Substitutions on a Nanobody Facing an Arginine-Rich Surface

A phenylalanine set among arginines gives this binding site its character: an aromatic ring that favors flat or greasy partners, surrounded by positive charges that favor acids. The target carrying it is a DUF1922 domain-containing protein from the TACK group of archaea. The binder is a nanobody, a single antibody domain that meets its target mainly through three loops, CDR1, CDR2 and CDR3.

Target sequence: MIPLSMKRYVVALCHNCGEPRVVRMPARSFLCFRCGCRNSVSKVKFVGASDDIDEATYIAKRVRLARH
Starting nanobody sequence: EVQLVESGGGLVQPGGSLRLSCAASGFTSSDYDWAWFRQAPGKEREGVSGIDSETGYLYYADSVKGRFTISSDNAKNTVYLQMNSLRPEDTAVYYCARDDYIYDDDGEPVEKDYWGKGTLVTVSS

Here is the predicted structure of the unmutated complex.
């Protein structure tokens, strides 16, 4: 579905270590803060999206805790 | 030319504190992330902390949460890492990194990451 490009923030999982990252769109890629791998936005899994940075941040924190 | 220069490393006793600084020059992007990574001898490089300059999104590794604080002074193009309650396992070369959001001639986003040469932190009695 095309609408992900309509949200200001997406929450993506690093392809290498699974660490969630809030990514401001548009972007082609992002650097993972945990492992330092560059991730292609077109190839990663998204676990949330929001126009509200606080909501996107909350989603990322929830996902990180669930990985424990 | 884009440069990142770390400073503030050194030898400190367990329980001590250090503040690392990283000054950037030659950058033209207003949209970027700061990060600190570290690498101990014989280990892979690992992320310590990160901050998205636009959104304020923060990352801390579990091993440093509550002890380390990342902050930035964007007017000075500088990122800091305040390291408190230092432990021998924090011994590593610490690298400043910056991931810039740049756009090409077609207006498409092109992200570039830049890395400093590192500053050594040794925590030992």

Residue numbers simply count along each chain, so the nanobody's do not follow an antibody numbering scheme. The structures, and every statement about better or worse binding, come from computation; nothing here has been measured in a laboratory.

The phenylalanine is target F33. In the starting model it touches several nanobody residues, among them D33 and A35 in CDR1 and Y57 and Y59 in CDR2. Around it, nanobody acids pair with target arginines: D31 with R24, D33 with R21, D62 with R64, and both D99 and D113 with R38. CDR3 also runs along target residues R28, S29 and L31. Each step below changes one nanobody residue and compares the result with the running best, which at first is the starting design.

The first mutation is G50→L, in CDR2 near target F33. The modelled interface deteriorates sharply, so the starting design remains the running best. Glycine has no side chain and makes only marginal contact with F33, whereas L50 lies directly against it. That new greasy contact comes with losses nearby: Y57 no longer touches target V22 or F33, and T55 leaves target Y9. A likely reason is that the added bulk disturbs neighbors that were already using this surface.

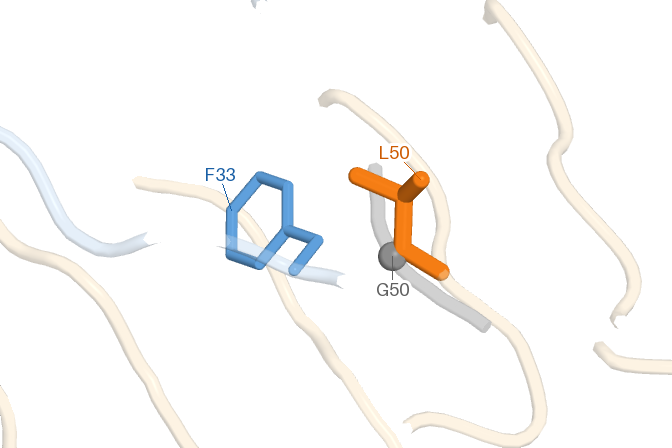
G50→L in close-up beside target F33, with the old side chain in gray, the new one in orange and the target in blue. Throughout, dashed lines are the polar contacts of just the one model drawn; a bond that most other predictions lack is treated as absent in the text.

Next comes E108→D, in CDR3. It ranks level with the running best and is not carried forward. E108 rests against target R28, while the shorter D108 makes no lasting contact with the target. Both side chains are acidic, so the charge is kept but the reach is reduced. The even result suggests that this contact with R28 contributes little to the prediction.

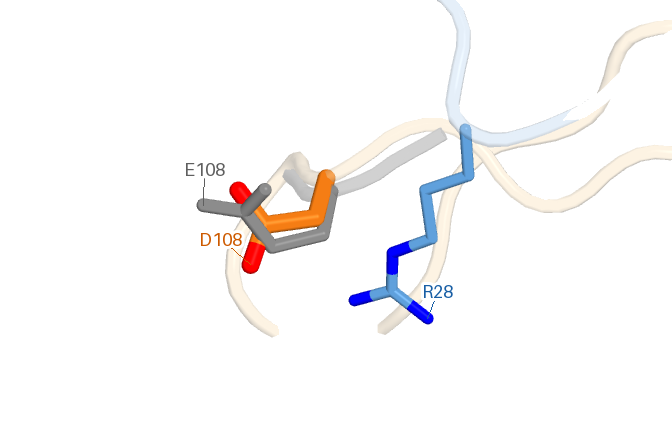
E108→D in close-up, with target R28.

Position 50 changes again, this time as G50→M. The mutation is predicted to impair binding, and the starting design stays in place. Like leucine, M50 gains contact with target F33. D52 also pairs with target R24, D99 pairs with R21, and Y101 hydrogen-bonds to R21. Against these gains, Y59 loses contact with target E19 and R34, and the backbone of Y60 loses its hydrogen bond to R64. The drop is smaller than with leucine, but the same inference fits: a large side chain here may cost more in its surroundings than it earns on F33.

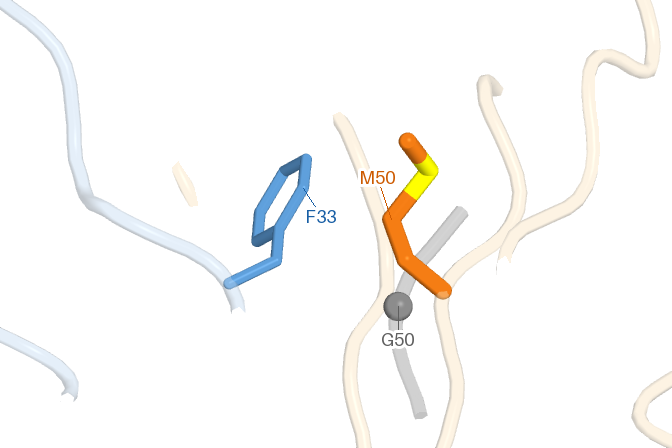
G50→M in close-up, with target F33.

The following mutation is D113→E, in CDR3. The modelled interface improves, and this version becomes the running best. D113 pairs with target R38 and also lies against target L31. E113, one carbon longer with the same charge, keeps the pairing with R38 but leaves L31. D99 gives up its contacts with L31 as well. One possible reading is that an acid gains little from resting on a greasy leucine, though the contacts alone do not settle the matter.

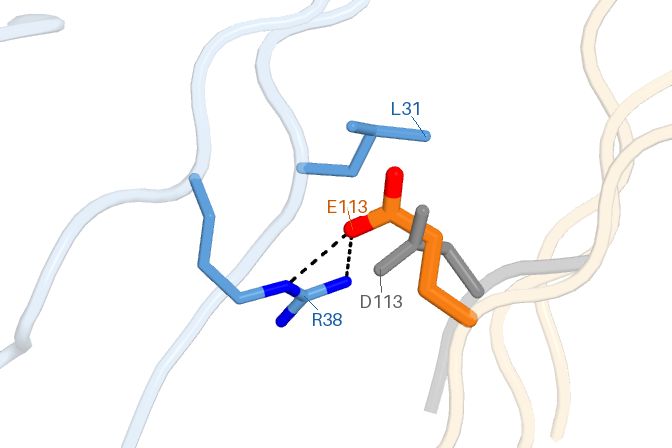
D113→E in close-up, with target L31 and R38.

Attention moves to CDR2 with Y59→H. This ranks lower than the running best, which is unchanged. Y59 spans a good deal of the site, touching target E19, F33, R34 and R64. H59 hydrogen-bonds to E19 and still meets F33, but it no longer reaches R34 or R64. E111 picks up a contact with target A27. The smaller ring probably covers too little of the surface that tyrosine fills.

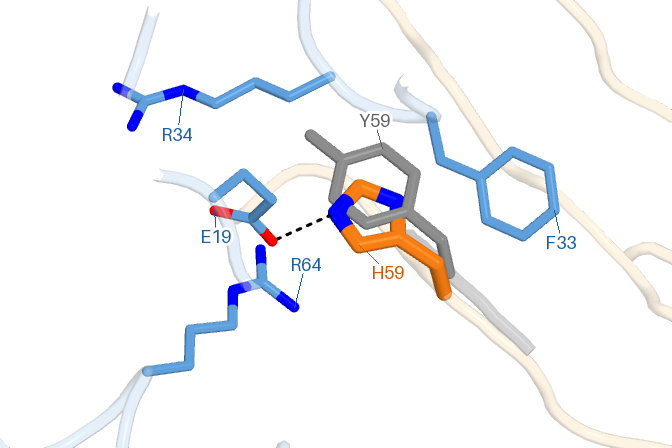
Y59→H in close-up, with target E19, F33, R34 and R64.

The same position then receives a larger ring, Y59→W. There is no meaningful change in rank, and Y59 is kept. W59 holds all four of tyrosine's target neighbors, E19, F33, R34 and R64, and adds a hydrogen bond to E19. Elsewhere, D52 loses its salt bridge with target R21. Tryptophan is broad and aromatic like tyrosine, which plausibly explains why it serves about equally well in the prediction.

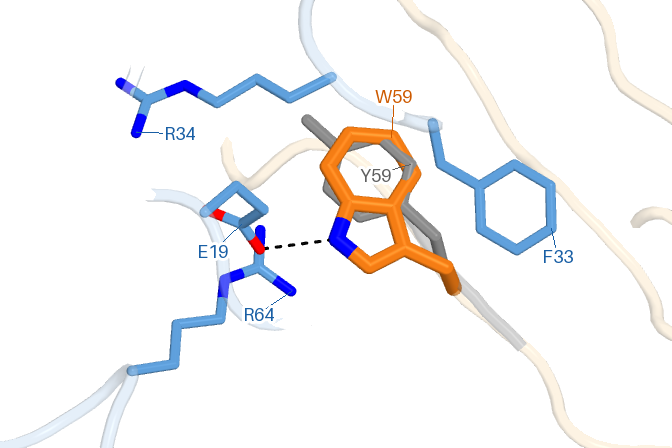
Y59→W in close-up, with target E19, F33, R34 and R64.

With Y59→G, the side chain at this position disappears altogether. Predicted binding is impaired by a wide margin, and the running best stands. G59 has no lasting contact with the target, so everything tyrosine did at E19, F33, R34 and R64 is gone. Y57 also comes away from F33, T55 from R24, and D52 loses its salt bridge with R21, while D99 regains a hydrogen bond to the backbone of L31. The simplest inference is that an aromatic side chain at 59 supports much of this side of the interface.

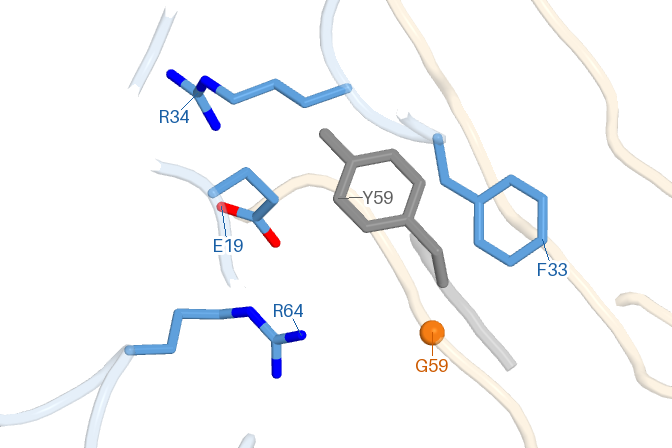
Y59→G in close-up, with target E19, F33, R34 and R64.

In CDR3, the next mutation is Y101→R. It is predicted to improve binding and joins D113→E in the running best. Y101 rests on target A27. R101 keeps that contact and adds side-chain hydrogen bonds to the backbone of target R24 and P26, although its positive charge sits close to that of R24. D99 also returns to target L31. The new hydrogen bonds may contribute, since backbone groups can be attractive partners even in a positively charged region, but the contacts do not prove that they drive the gain.

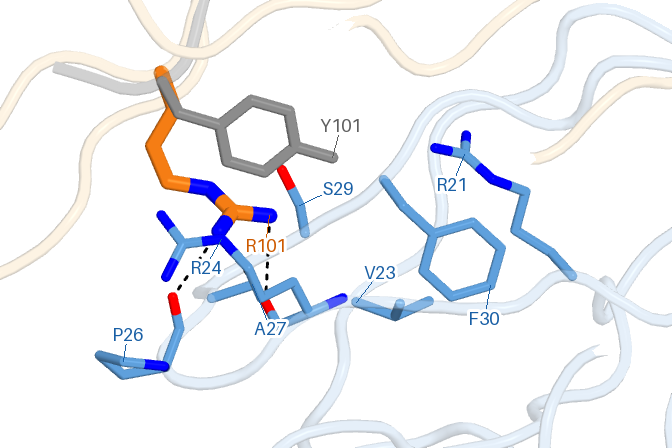
Y101→R in close-up, with target R21, V23, R24, P26, A27, S29 and F30.

The new arginine is then replaced in R101→H. The result is level with the running best, so R101 remains. H101 makes no lasting contact with the target: the hydrogen bonds to R24 and P26 and the contact with A27 all vanish, as does the nearby like charge at R24. Losing a repulsion may offset losing the bonds. In any case, the even ranking warns against crediting arginine's advantage over tyrosine to those bonds alone.

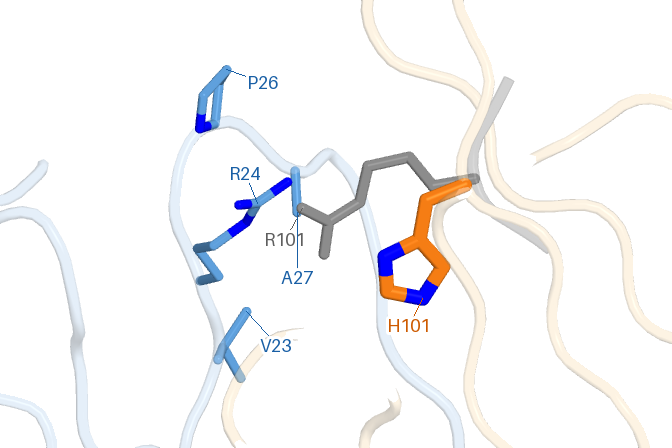
R101→H in close-up, with target V23, R24, P26 and A27.

CDR1 changes next, with D33→S. The modelled interface improves again, and the running best now carries D113→E, Y101→R and D33→S. D33 forms a salt bridge with target R21 and touches F33. S33 gives up the salt bridge but stays against F33. Around it, E54 pairs with target R24, Y57 reaches R21, and the backbone of L58 hydrogen-bonds to K61, while R101 loses its hydrogen bond to the backbone of P26. A plausible reason for the gain is that a small, uncharged side chain sits more comfortably against an aromatic ring than an acid does.

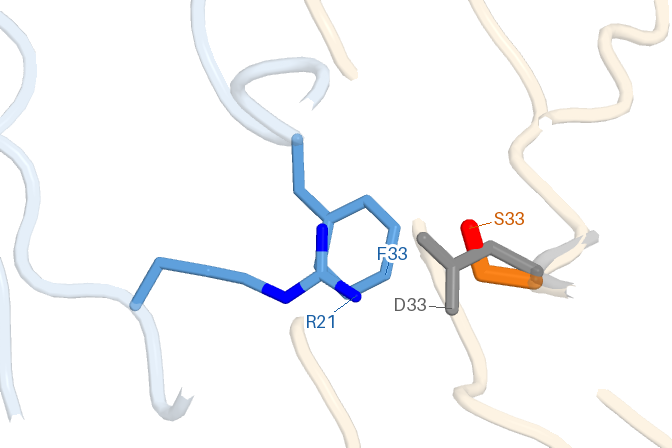
D33→S in close-up, with target R21 and F33.

The mutation E54→A follows, in CDR2. It ranks about the same as the running best, and E54 is retained. E54 both touches target R24 and forms a salt bridge with it; A54 keeps only the touch. T55 gains contact with target V22 and R24, and W115 with L31. These small gains may compensate for the missing charge pair, which in this model appears dispensable.

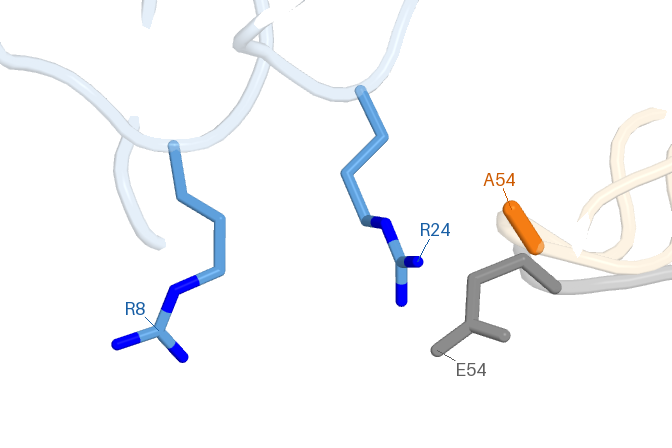
E54→A in close-up, with target R8 and R24.

Also in CDR2, L58→I exchanges one greasy side chain for another of the same size but different branching. The modelled interface is essentially unchanged, and L58 stays. The link between L58 and the target is a hydrogen bond from its backbone to K61, not a contact made by its side chain. That bond is absent with I58, and Y57 leaves target R21. The result suggests that neither contact is decisive.

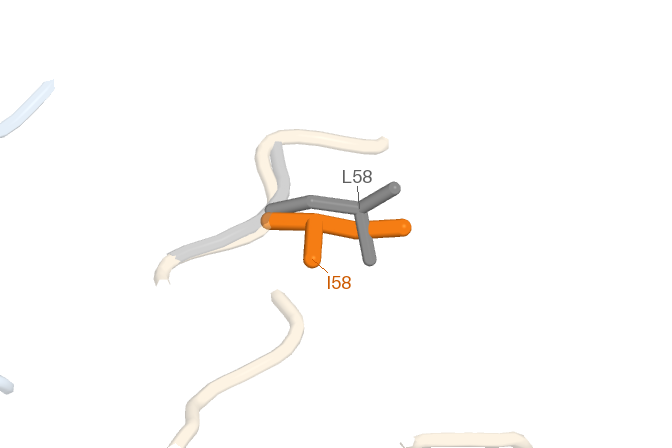
L58→I in close-up, where no target residue is close enough to be drawn.

At the base of CDR3, A97→S adds a small polar group. Predicted binding holds steady, without a gain to carry forward. Both A97 and S97 only graze target L31. F37 gains contact with L31, while D99 loses its hydrogen bond to the backbone of that residue. With so little direct contact, a modest change in polarity at 97 has little to act on.

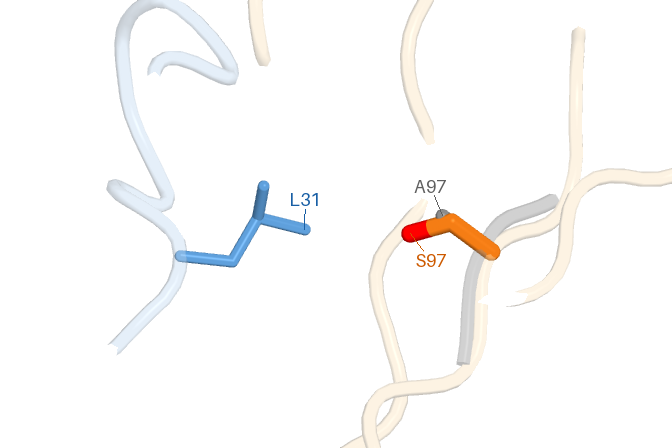
A97→S in close-up, with target L31.

Position 59 is revisited with Y59→R, which brings a long, positively charged side chain. This ranks lower, and tyrosine is kept. On paper R59 is well connected: a salt bridge with target E19, a hydrogen bond to the backbone of F33, and contact with F33, R34 and R64. But R34 and R64 are positive too, so like charges now crowd together. That repulsion, along with the loss of the aromatic ring, is a reasonable explanation. The backbone bond from L58 to K61 and the bond from R101 to the backbone of S29 also disappear.

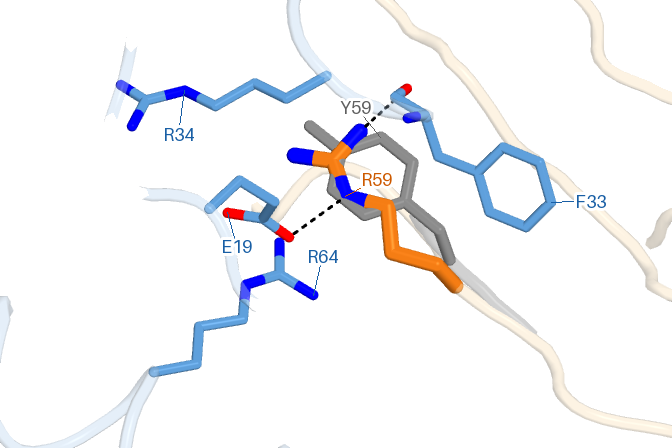
Y59→R in close-up, with target E19, F33, R34 and R64.

Back in CDR3, R101→K keeps the positive charge but changes the group that carries it. The two versions rank about equally, and R101 remains. In the running best, R101 hydrogen-bonds to the backbone of target R24 and S29 and touches A27. K101 bonds to the backbone of R24 and P26 instead, leaves A27, and brings its charge close to R24. Y103 loses a hydrogen bond to the backbone of P26, and P109 moves off R28. Lysine's similar length and charge may be enough to preserve the predicted result.

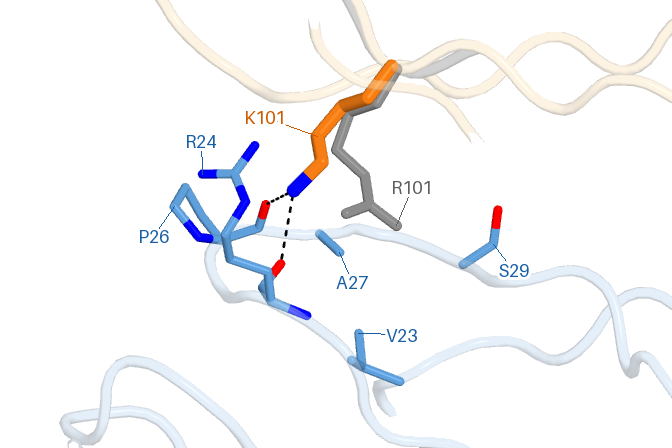
R101→K in close-up, with target V23, R24, P26, A27 and S29.

The next mutation, S33→A, removes the hydroxyl group from the CDR1 serine. The ranking barely moves, and S33 is kept. A33 still rests against target F33, just as S33 does, although Y57 loses contact with R21. This agrees with the earlier inference: what seems to matter at 33 is a small, uncharged side chain beside the ring, not the hydroxyl itself.

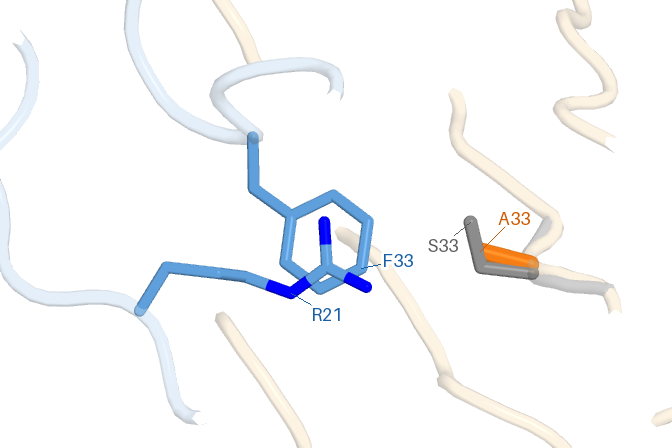
S33→A in close-up, with target R21 and F33.

L58→M tries a longer, more flexible greasy side chain in CDR2. It neither raises nor lowers the modelled interface noticeably, so L58 stays. As with isoleucine, the backbone hydrogen bond to target K61 is lost and no other lasting contact takes its place. The prediction appears indifferent to which of these greasy residues occupies position 58.

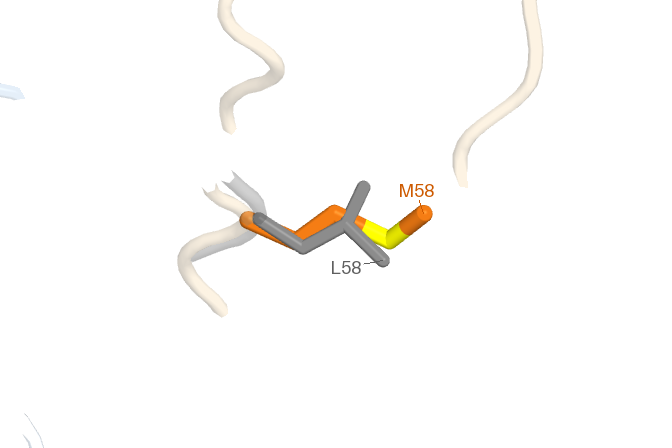
L58→M in close-up, where no target residue is close enough to be drawn.

R101→N puts a short, uncharged polar side chain at the CDR3 position. The modelled interface deteriorates, and the running best keeps R101. N101 only skims target P26, losing arginine's bonds to the backbone of R24 and S29 and its contact with A27. Y103 and P109 lose contacts as they do with lysine, and L58 loses its bond to K61, while E108 gains R28 and W115 gains L31. Asparagine may simply be too short here, but histidine also lost its contacts without a penalty, so the contacts do not fully explain the drop.

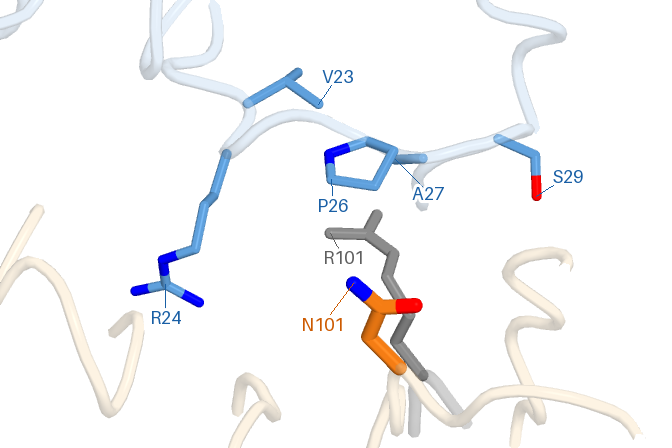
R101→N in close-up, with target V23, R24, P26, A27 and S29.

In E113→G, the CDR3 acid is removed completely. The outcome is a near tie, and E113 is retained. E113 touches target R38 and forms a salt bridge with it; G113 has only a trace of contact there. D99 also loses its hydrogen bond to the backbone of L31. D99 still pairs with R38, which may be why a second acid is not essential in the model.

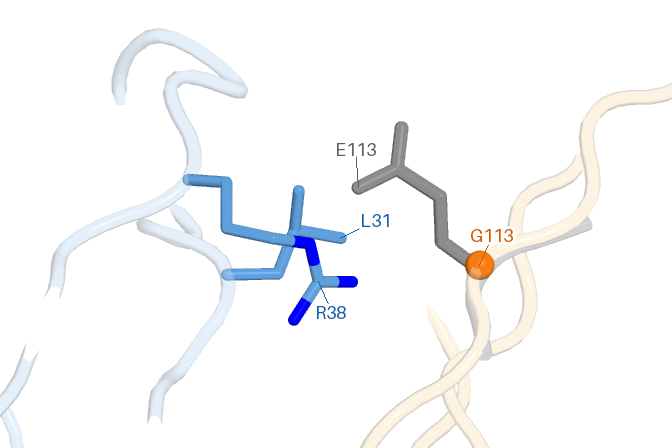
E113→G in close-up, with target L31 and R38.

The overall best design is therefore the starting nanobody with D33→S, Y101→R and D113→E, and it is predicted to bind far better than the start.

Final nanobody sequence: EVQLVESGGGLVQPGGSLRLSCAASGFTSSDYSWAWFRQAPGKEREGVSGIDSETGYLYYADSVKGRFTISSDNAKNTVYLQMNSLRPEDTAVYYCARDDRIYDDDGEPVEKEYWGKGTLVTVSS

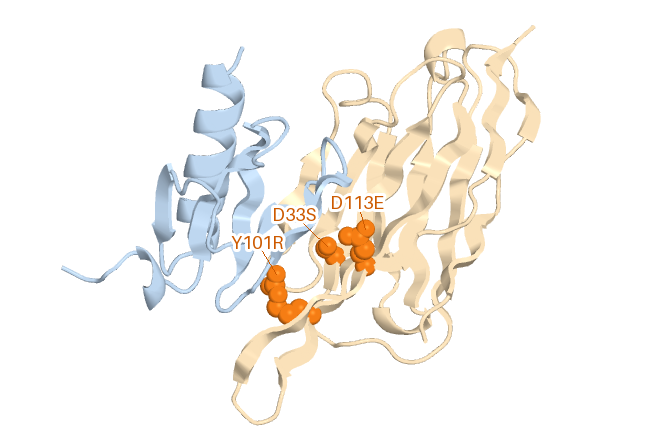
The whole final complex, with the target in pale blue, the nanobody in pale orange and the side chains that differ from the start as orange spheres.

For this target, the predictions favor a broad aromatic residue at nanobody position 59, where it can cover F33 and reach E19, R34 and R64. Tyrosine and tryptophan rank alike, histidine and arginine fall behind, and glycine falls furthest. Position 50, close to the same phenylalanine, is best left as glycine, since both leucine and methionine rank lower despite touching F33. At position 33, a small uncharged side chain is preferred: serine ranks above aspartate, and alanine matches serine.

Acids suit the arginines around the ring, but not every salt bridge earns its place. D33 gives one up and the prediction improves; E54 and E113 can each lose theirs with little change. At 113, glutamate is favored over aspartate, yet glycine ties with glutamate, so the pairing with R38 there cannot be called essential. D31, D52, D62 and D99 also pair with target arginines in the final model, but none was mutated, so their importance remains an inference from contacts.

At position 101, arginine is favored over tyrosine, with lysine and histidine close to arginine and asparagine lower. Its hydrogen bonds to the target backbone are plausible helpers, not a proven cause. Positions 54, 58, 97 and 108 tolerate the few changes tried. The things to avoid are bulk at 50, lost aromatic cover or added positive charge at 59, and the assumption that a new contact is worth having whatever it displaces.